An arginine projects from one helix of a spore coat protein from Thermoflavimicrobium, a positive charge beside a strip of leucines and isoleucines. This largely helical surface is the target of an antibody Fv. All structures and binding effects described here come from computation rather than experiment.

Target sequence: MEQLTQMELTHVEELLSMEALAVKKYKLYSEQCKEKEWIPLFQEAMNQHQQRIKQLINQLRKHDGKETRKH

Starting antibody: VH: EVQLQESGPSLVKPSQTLSLTCSVTGDSRRYGPRNWIRKFPGNKLEYMGYIFTKRFTVYNPSLKSRISITRDTSKNQYYLQLNSVTTEDTATYYCARDRDDDYPDYWGQGTTLTVSS VL: DVLMTQTPLSLPVSLGDQASISCRSSQSLVDSDDDTELEWYLQKPGQSPKLLIYKVSNRASGVPDRFSGSGSGTDFTLKISRVEAEDLGVYYCFQTQYLSPTFGAGTKLELK

Antibody residues are marked VH or VL and numbered sequentially along each chain; unmarked residues belong to the target. At the start, VH Asp98, VH Asp101 and VH Asp102 form salt bridges with that arginine, Arg61. CDR-H2 covers the hydrophobic strip around Ile57, CDR-H1 meets Asp64, and CDR-L3 reaches Gln50 and Lys54. Each mutant is made from, and compared with, the current lead, meaning the best design so far.

## Mutant 1: VH 101

What happens when VH Asp101Glu lengthens an acidic side chain in CDR-H3?

Result: The replacement is predicted to be tolerated. Aspartate forms a salt bridge with Arg61, whereas glutamate only grazes it. The neighbouring aspartates may make this bridge dispensable. The starting design remains the current lead.

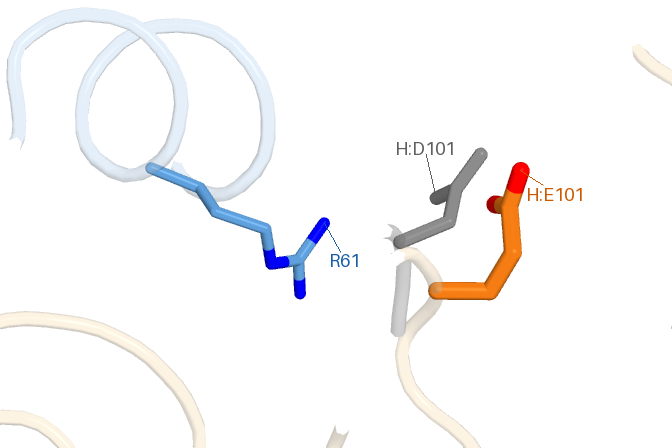
VH Asp101Glu beside Arg61, with the old side chain gray, the new one orange and target residues blue. These views use one predicted model apiece and draw its polar contacts as dashes; the discussion ignores those that don't recur across predictions.

## Mutant 2: VH 55

How does CDR-H2 respond to the shorter, uncharged side chain of VH Arg55Thr?

Result: Predicted binding is about the same. Arginine only brushes Ser17, and threonine has no lasting contact, so little seems to depend on this side chain here. Arginine stays.

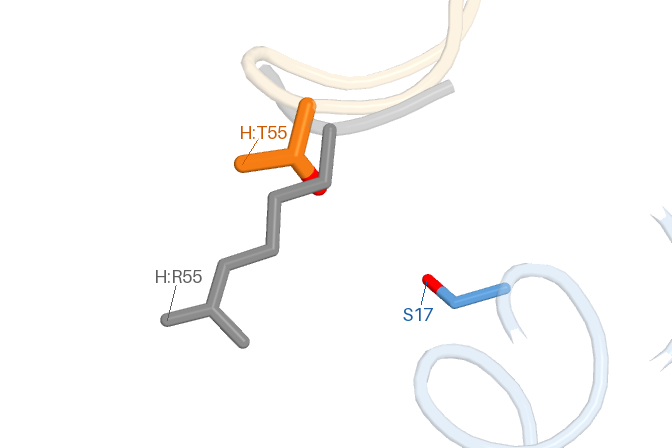
VH Arg55Thr with target Ser17.

## Mutant 3: VL 98

What follows when VL Tyr98His exchanges one ring for another in CDR-L3?

Result: This replacement is predicted to be advantageous. Tyrosine hardly reaches Gln50, but histidine rests against it and forms a hydrogen bond. The smaller ring, whose nitrogens can donate or accept hydrogen bonds, probably suits the glutamine amide better. Nearby, VL Leu99 trades contact with Ile53 for Val23. This mutant becomes the current lead.

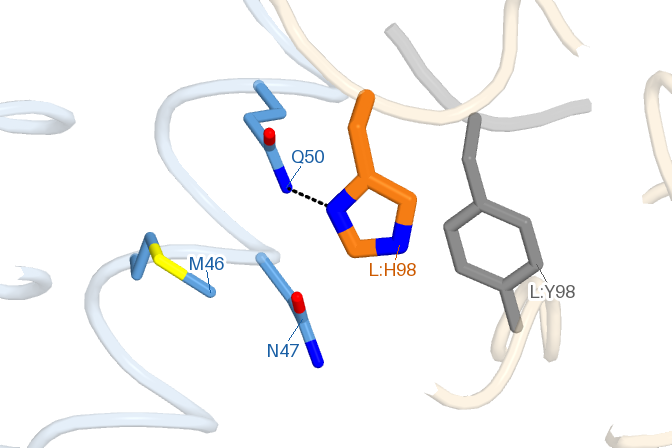
VL Tyr98His with target Met46, Asn47 and Gln50.

## Mutant 4: VH 32

What is the effect of adding a side chain to CDR-H1 through VH Gly32His?

Result: The prediction is that it is advantageous. Glycine makes no stable contact, while histidine lies against Arg61. VH Pro33 also meets Ile57, and VH Asp101 gains a backbone hydrogen bond with Arg61. The ring plausibly fills unused space along the arginine. The replacement joins VL Tyr98His in the current lead.

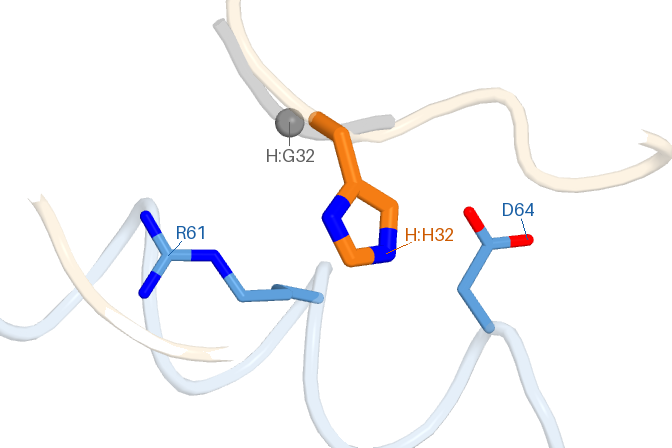
VH Gly32His with target Arg61 and Asp64.

## Mutant 5: VL 100

How does VL Ser100Pro, in CDR-L3, affect the complex?

Result: It is predicted to be severely damaging. Neither residue holds a contact with the target, so direct interactions do not explain this. Farther away, VH Arg55 loses Glu13 and VH Arg30 loses contact with Gln3. Proline may constrain the loop in a way that disturbs the wider fit. Serine is retained.

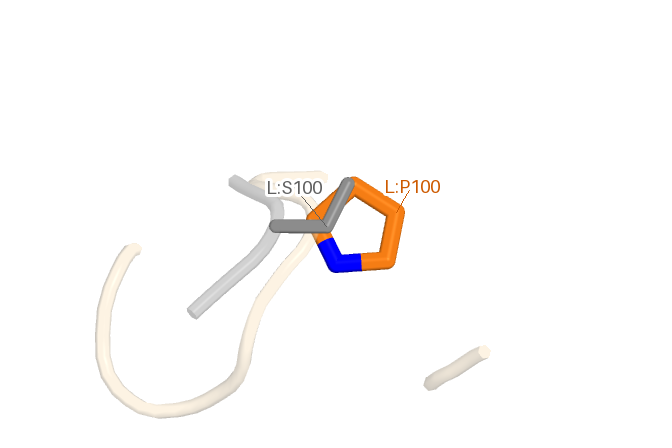
VL Ser100Pro, with the old binder overlaid on the new pose and no target residue near enough to draw.

## Mutant 6: VH 50

What does VH Tyr50Arg do by exchanging an aromatic ring in CDR-H2 for a positive charge?

Result: The mutant fares far worse, with the replacement predicted to be highly damaging. Tyrosine sits against Ile57; arginine finds no steady partner. VH Pro33 also leaves Ile57, and VH Phe52 leaves Leu16 and Leu60. The ring likely supports a hydrophobic cluster that a charged group cannot sustain. The current lead stands.

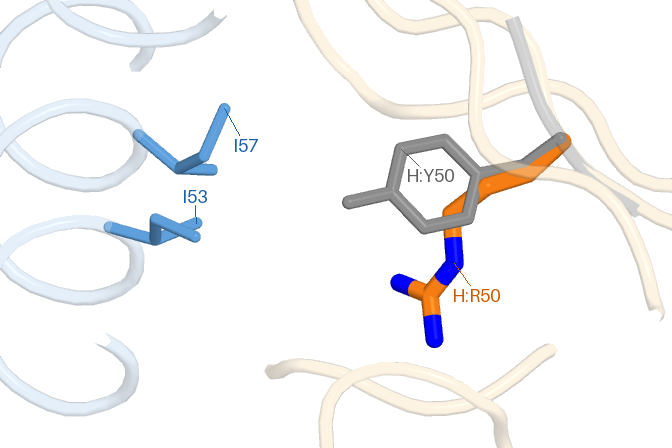
VH Tyr50Arg with target Ile53 and Ile57.

## Mutant 7: VH 29

Does it matter which basic residue CDR-H1 carries, as in VH Arg29Lys?

Result: Lysine is predicted to be tolerated. Arginine touches Asp64 and Gly65, while lysine stays against Asp64 and hydrogen bonds to its backbone. Either long, basic side chain appears to suit this acidic helix end. With no clear gain, arginine is kept.

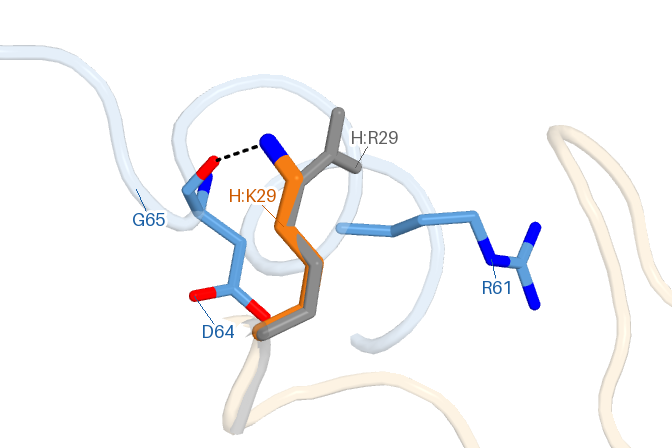
VH Arg29Lys with target Arg61, Asp64 and Gly65.

## Mutant 8: VL 97

What comes of VL Gln97Met, which puts a nonpolar side chain into CDR-L3?

Result: Little changes in predicted binding. Glutamine skims Gln50, Gln51 and Lys54, whereas methionine settles against Gln51. VL Ser32 gains hydrogen bonds to Gln51 and Gln55, but VL His98 loses Gln50, so gains and losses may cancel. The replacement is not adopted.

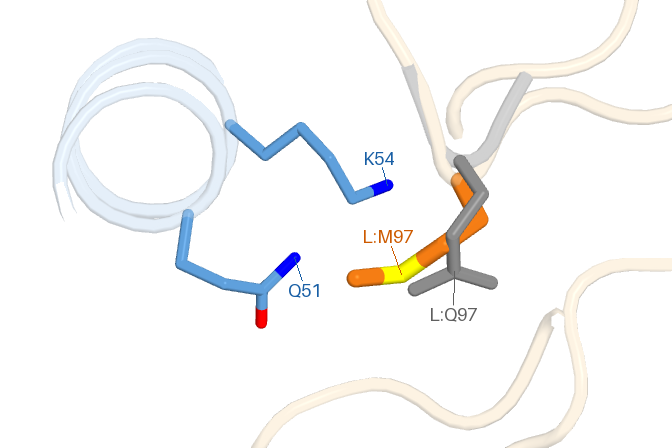
VL Gln97Met with target Gln51 and Lys54.

## Mutant 9: VH 50

How does a short acidic residue fare in VH Tyr50Asp?

Result: Aspartate is predicted to be severely damaging. Tyrosine's contact with Ile57 disappears, and VH Phe52 again loses Leu16 and Leu60. Since opposite charges give similar outcomes, the likely problem is the loss of a broad, uncharged ring beside a hydrophobic surface. Tyrosine stays.

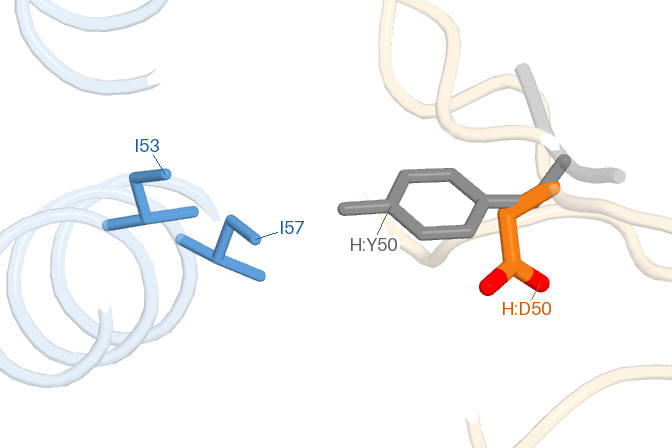
VH Tyr50Asp with target Ile53 and Ile57.

## Mutant 10: VH 31

What happens when VH Tyr31Ile swaps an aromatic side chain in CDR-H1 for a branched aliphatic one?

Result: A strongly damaging effect is predicted. Isoleucine keeps the contact and backbone hydrogen bond with Asp64, but lacks tyrosine's contact with Leu60. Hydrophobicity alone seems insufficient without the ring's reach. The current lead is unchanged.

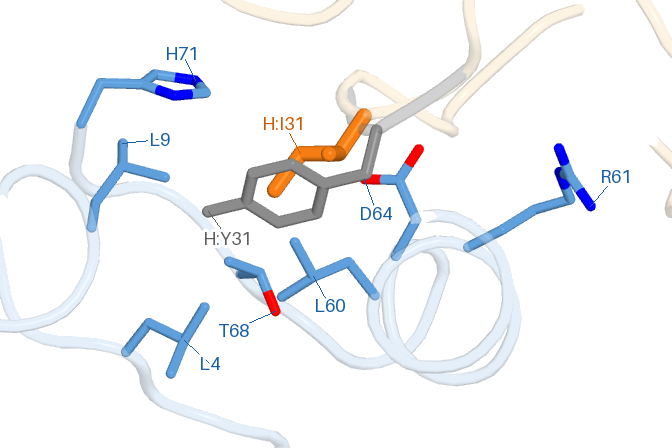
VH Tyr31Ile with target Leu4, Leu9, Leu60, Arg61, Asp64, Thr68 and His71.

## Mutant 11: VH 32

What does the constrained backbone of VH His32Pro bring to CDR-H1?

Result: Proline is predicted to be damaging. Histidine's contact with Arg61 gives way to a faint touch on Asp64, and VH Asp98 loses its salt bridge with Arg61, although VH Arg30 gains one with Asp64. Like glycine, proline apparently cannot cover the arginine. Histidine is retained.

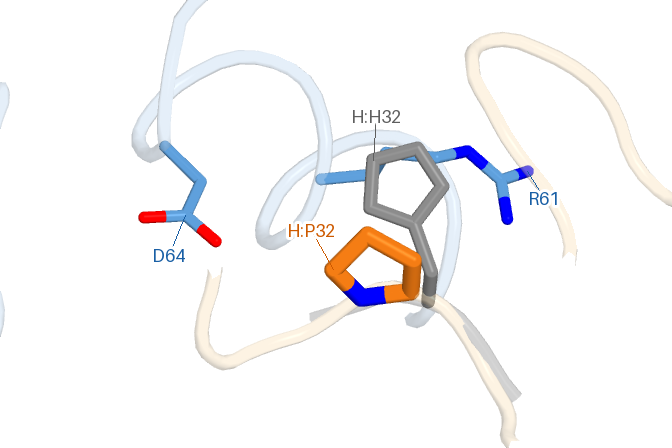
VH His32Pro with target Arg61 and Asp64.

## Mutant 12: VH 29

How does VH Arg29Ile, which shortens the side chain and removes its charge, compare?

Result: Here the replacement is predicted to be damaging. Arginine lies along Asp64 and Gly65, but isoleucine only glances off Arg61 and Asp64. Taken with the tolerated lysine, this suggests a need for length, positive charge or both. Arginine stays.

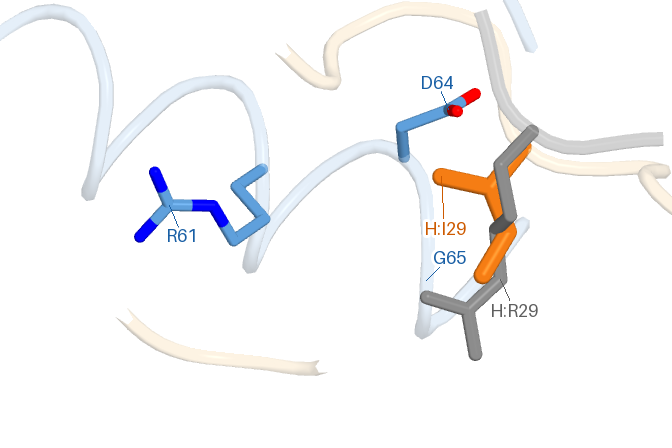
VH Arg29Ile with target Arg61, Asp64 and Gly65.

## Mutant 13: VH 33

What follows from placing a large cation in CDR-H1 with VH Pro33Arg?

Result: The change is predicted to be tolerated. Proline rests on Ile57, while arginine has only marginal contact with Ile57 and Arg61. A new salt bridge between VH Arg30 and Asp64 may offset the loss. The current lead keeps proline.

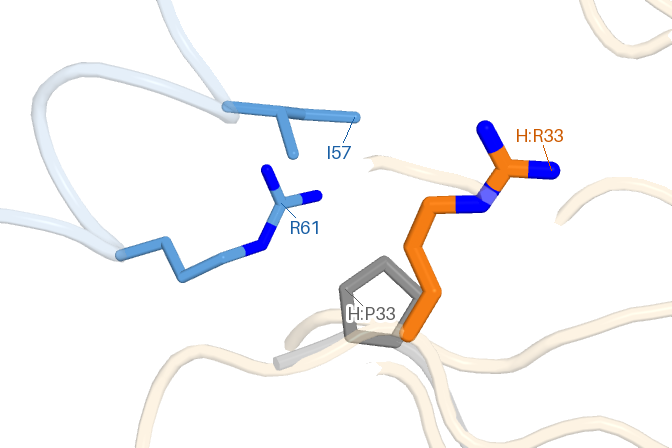
VH Pro33Arg with target Ile57 and Arg61.

## Mutant 14: VH 30

What is the effect of an aromatic ring introduced into CDR-H1 by VH Arg30Tyr?

Result: Tyrosine is predicted to be damaging. The backbone hydrogen bond to Asp64 survives, but arginine's contact and hydrogen bond with Gln3 do not. The antibody shifts on the target, and VH Thr53 and VH Arg55 lose hydrogen bonds to Glu13. The flexible arginine may help set the orientation, and it is kept.

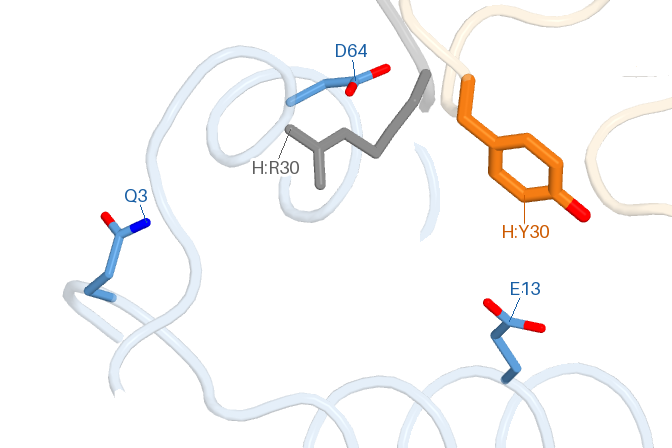
VH Arg30Tyr with target Gln3, Glu13 and Asp64.

## Mutant 15: VH 52

How do two hydrophobic shapes compare in CDR-H2, given VH Phe52Ile?

Result: The predicted effect is damaging. Phenylalanine spans Leu16, Ile57 and Leu60, whereas isoleucine reaches only Ile57. The larger ring is probably needed to bridge the target's helices. Phenylalanine remains.

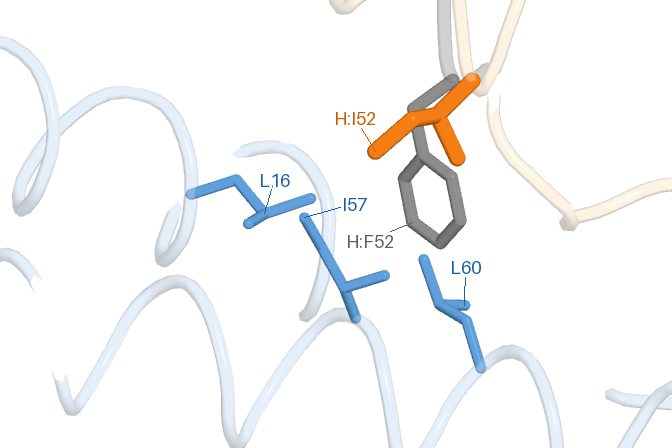
VH Phe52Ile with target Leu16, Ile57 and Leu60.

## Mutant 16: VH 101

What happens when VH Asp101Asn removes a charge but preserves the shape?

Result: Asparagine is predicted to be tolerated. In the current lead, aspartate engages Arg61 through a backbone hydrogen bond, which asparagine preserves. As with glutamate earlier, the exact side chain seems to matter little. Aspartate is kept.

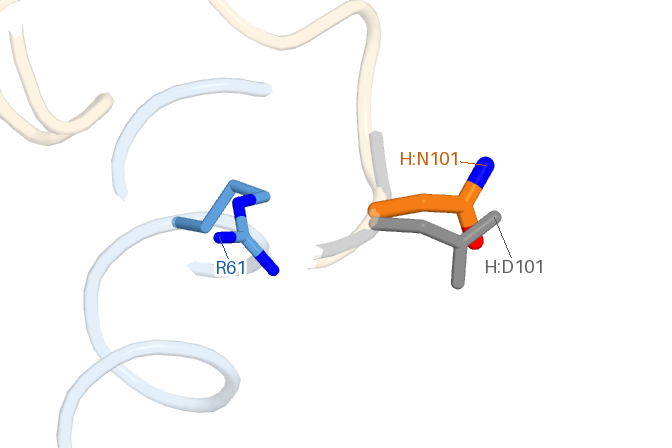
VH Asp101Asn with target Arg61.

## Mutant 17: VH 54

What does the exchange of basic residues in VH Lys54Arg do in CDR-H2?

Result: The mutant is predicted to bind about as well as the current lead. Both side chains only skirt Glu13, which probably leaves little to gain or lose. Lysine stays.

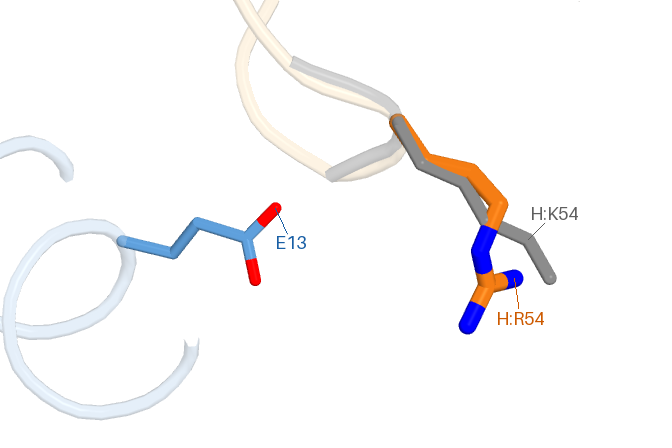
VH Lys54Arg with target Glu13.

## What the target favors

The best design overall is mutant 4, carrying VH Gly32His + VL Tyr98His. It is predicted to bind far better than the starting antibody, with moderate confidence in the modelled interface.

Final antibody: VH: EVQLQESGPSLVKPSQTLSLTCSVTGDSRRYHPRNWIRKFPGNKLEYMGYIFTKRFTVYNPSLKSRISITRDTSKNQYYLQLNSVTTEDTATYYCARDRDDDYPDYWGQGTTLTVSS VL: DVLMTQTPLSLPVSLGDQASISCRSSQSLVDSDDDTELEWYLQKPGQSPKLLIYKVSNRASGVPDRFSGSGSGTDFTLKISRVEAEDLGVYYCFQTQHLSPTFGAGTKLELK

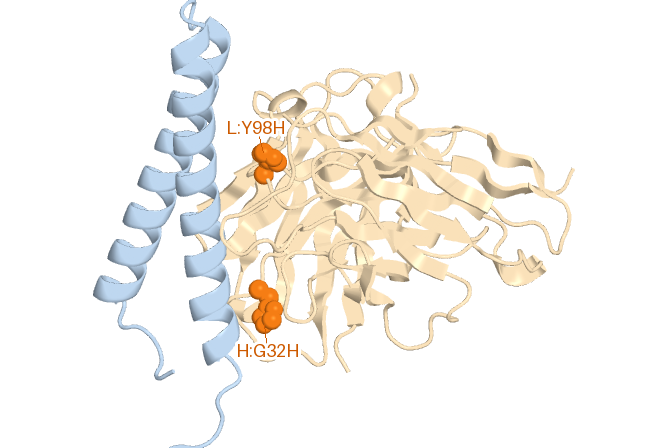
The whole final complex, with the target pale blue, the antibody pale orange and side chains that differ from the start as orange spheres.

The predictions favor aromatic coverage of the hydrophobic strip: VH Tyr50 against Ile57, VH Phe52 across Leu16, Ile57 and Leu60, and VH Tyr31 reaching Leu60. VH Phe56 extends this cover to Ala20 and Ile53, though it is untested.

Around the strip, they favor polar partners. Arg61 suits histidine at VH 32, alongside salt bridges from VH Asp98 and VH Asp102, while Gln50 suits histidine at VL 98. Asp64 is best met by a long basic residue at VH 29, and Gln3 by arginine at VH 30. VH 33, 54, 55 and 101 and VL 97 accept the replacements tried without predicted gain.

The predictions argue against either charge at VH 50, isoleucine at VH 29, 31 or 52, tyrosine at VH 30, and proline at VH 32 or VL 100, even though VL 100 makes no steady contact with the target.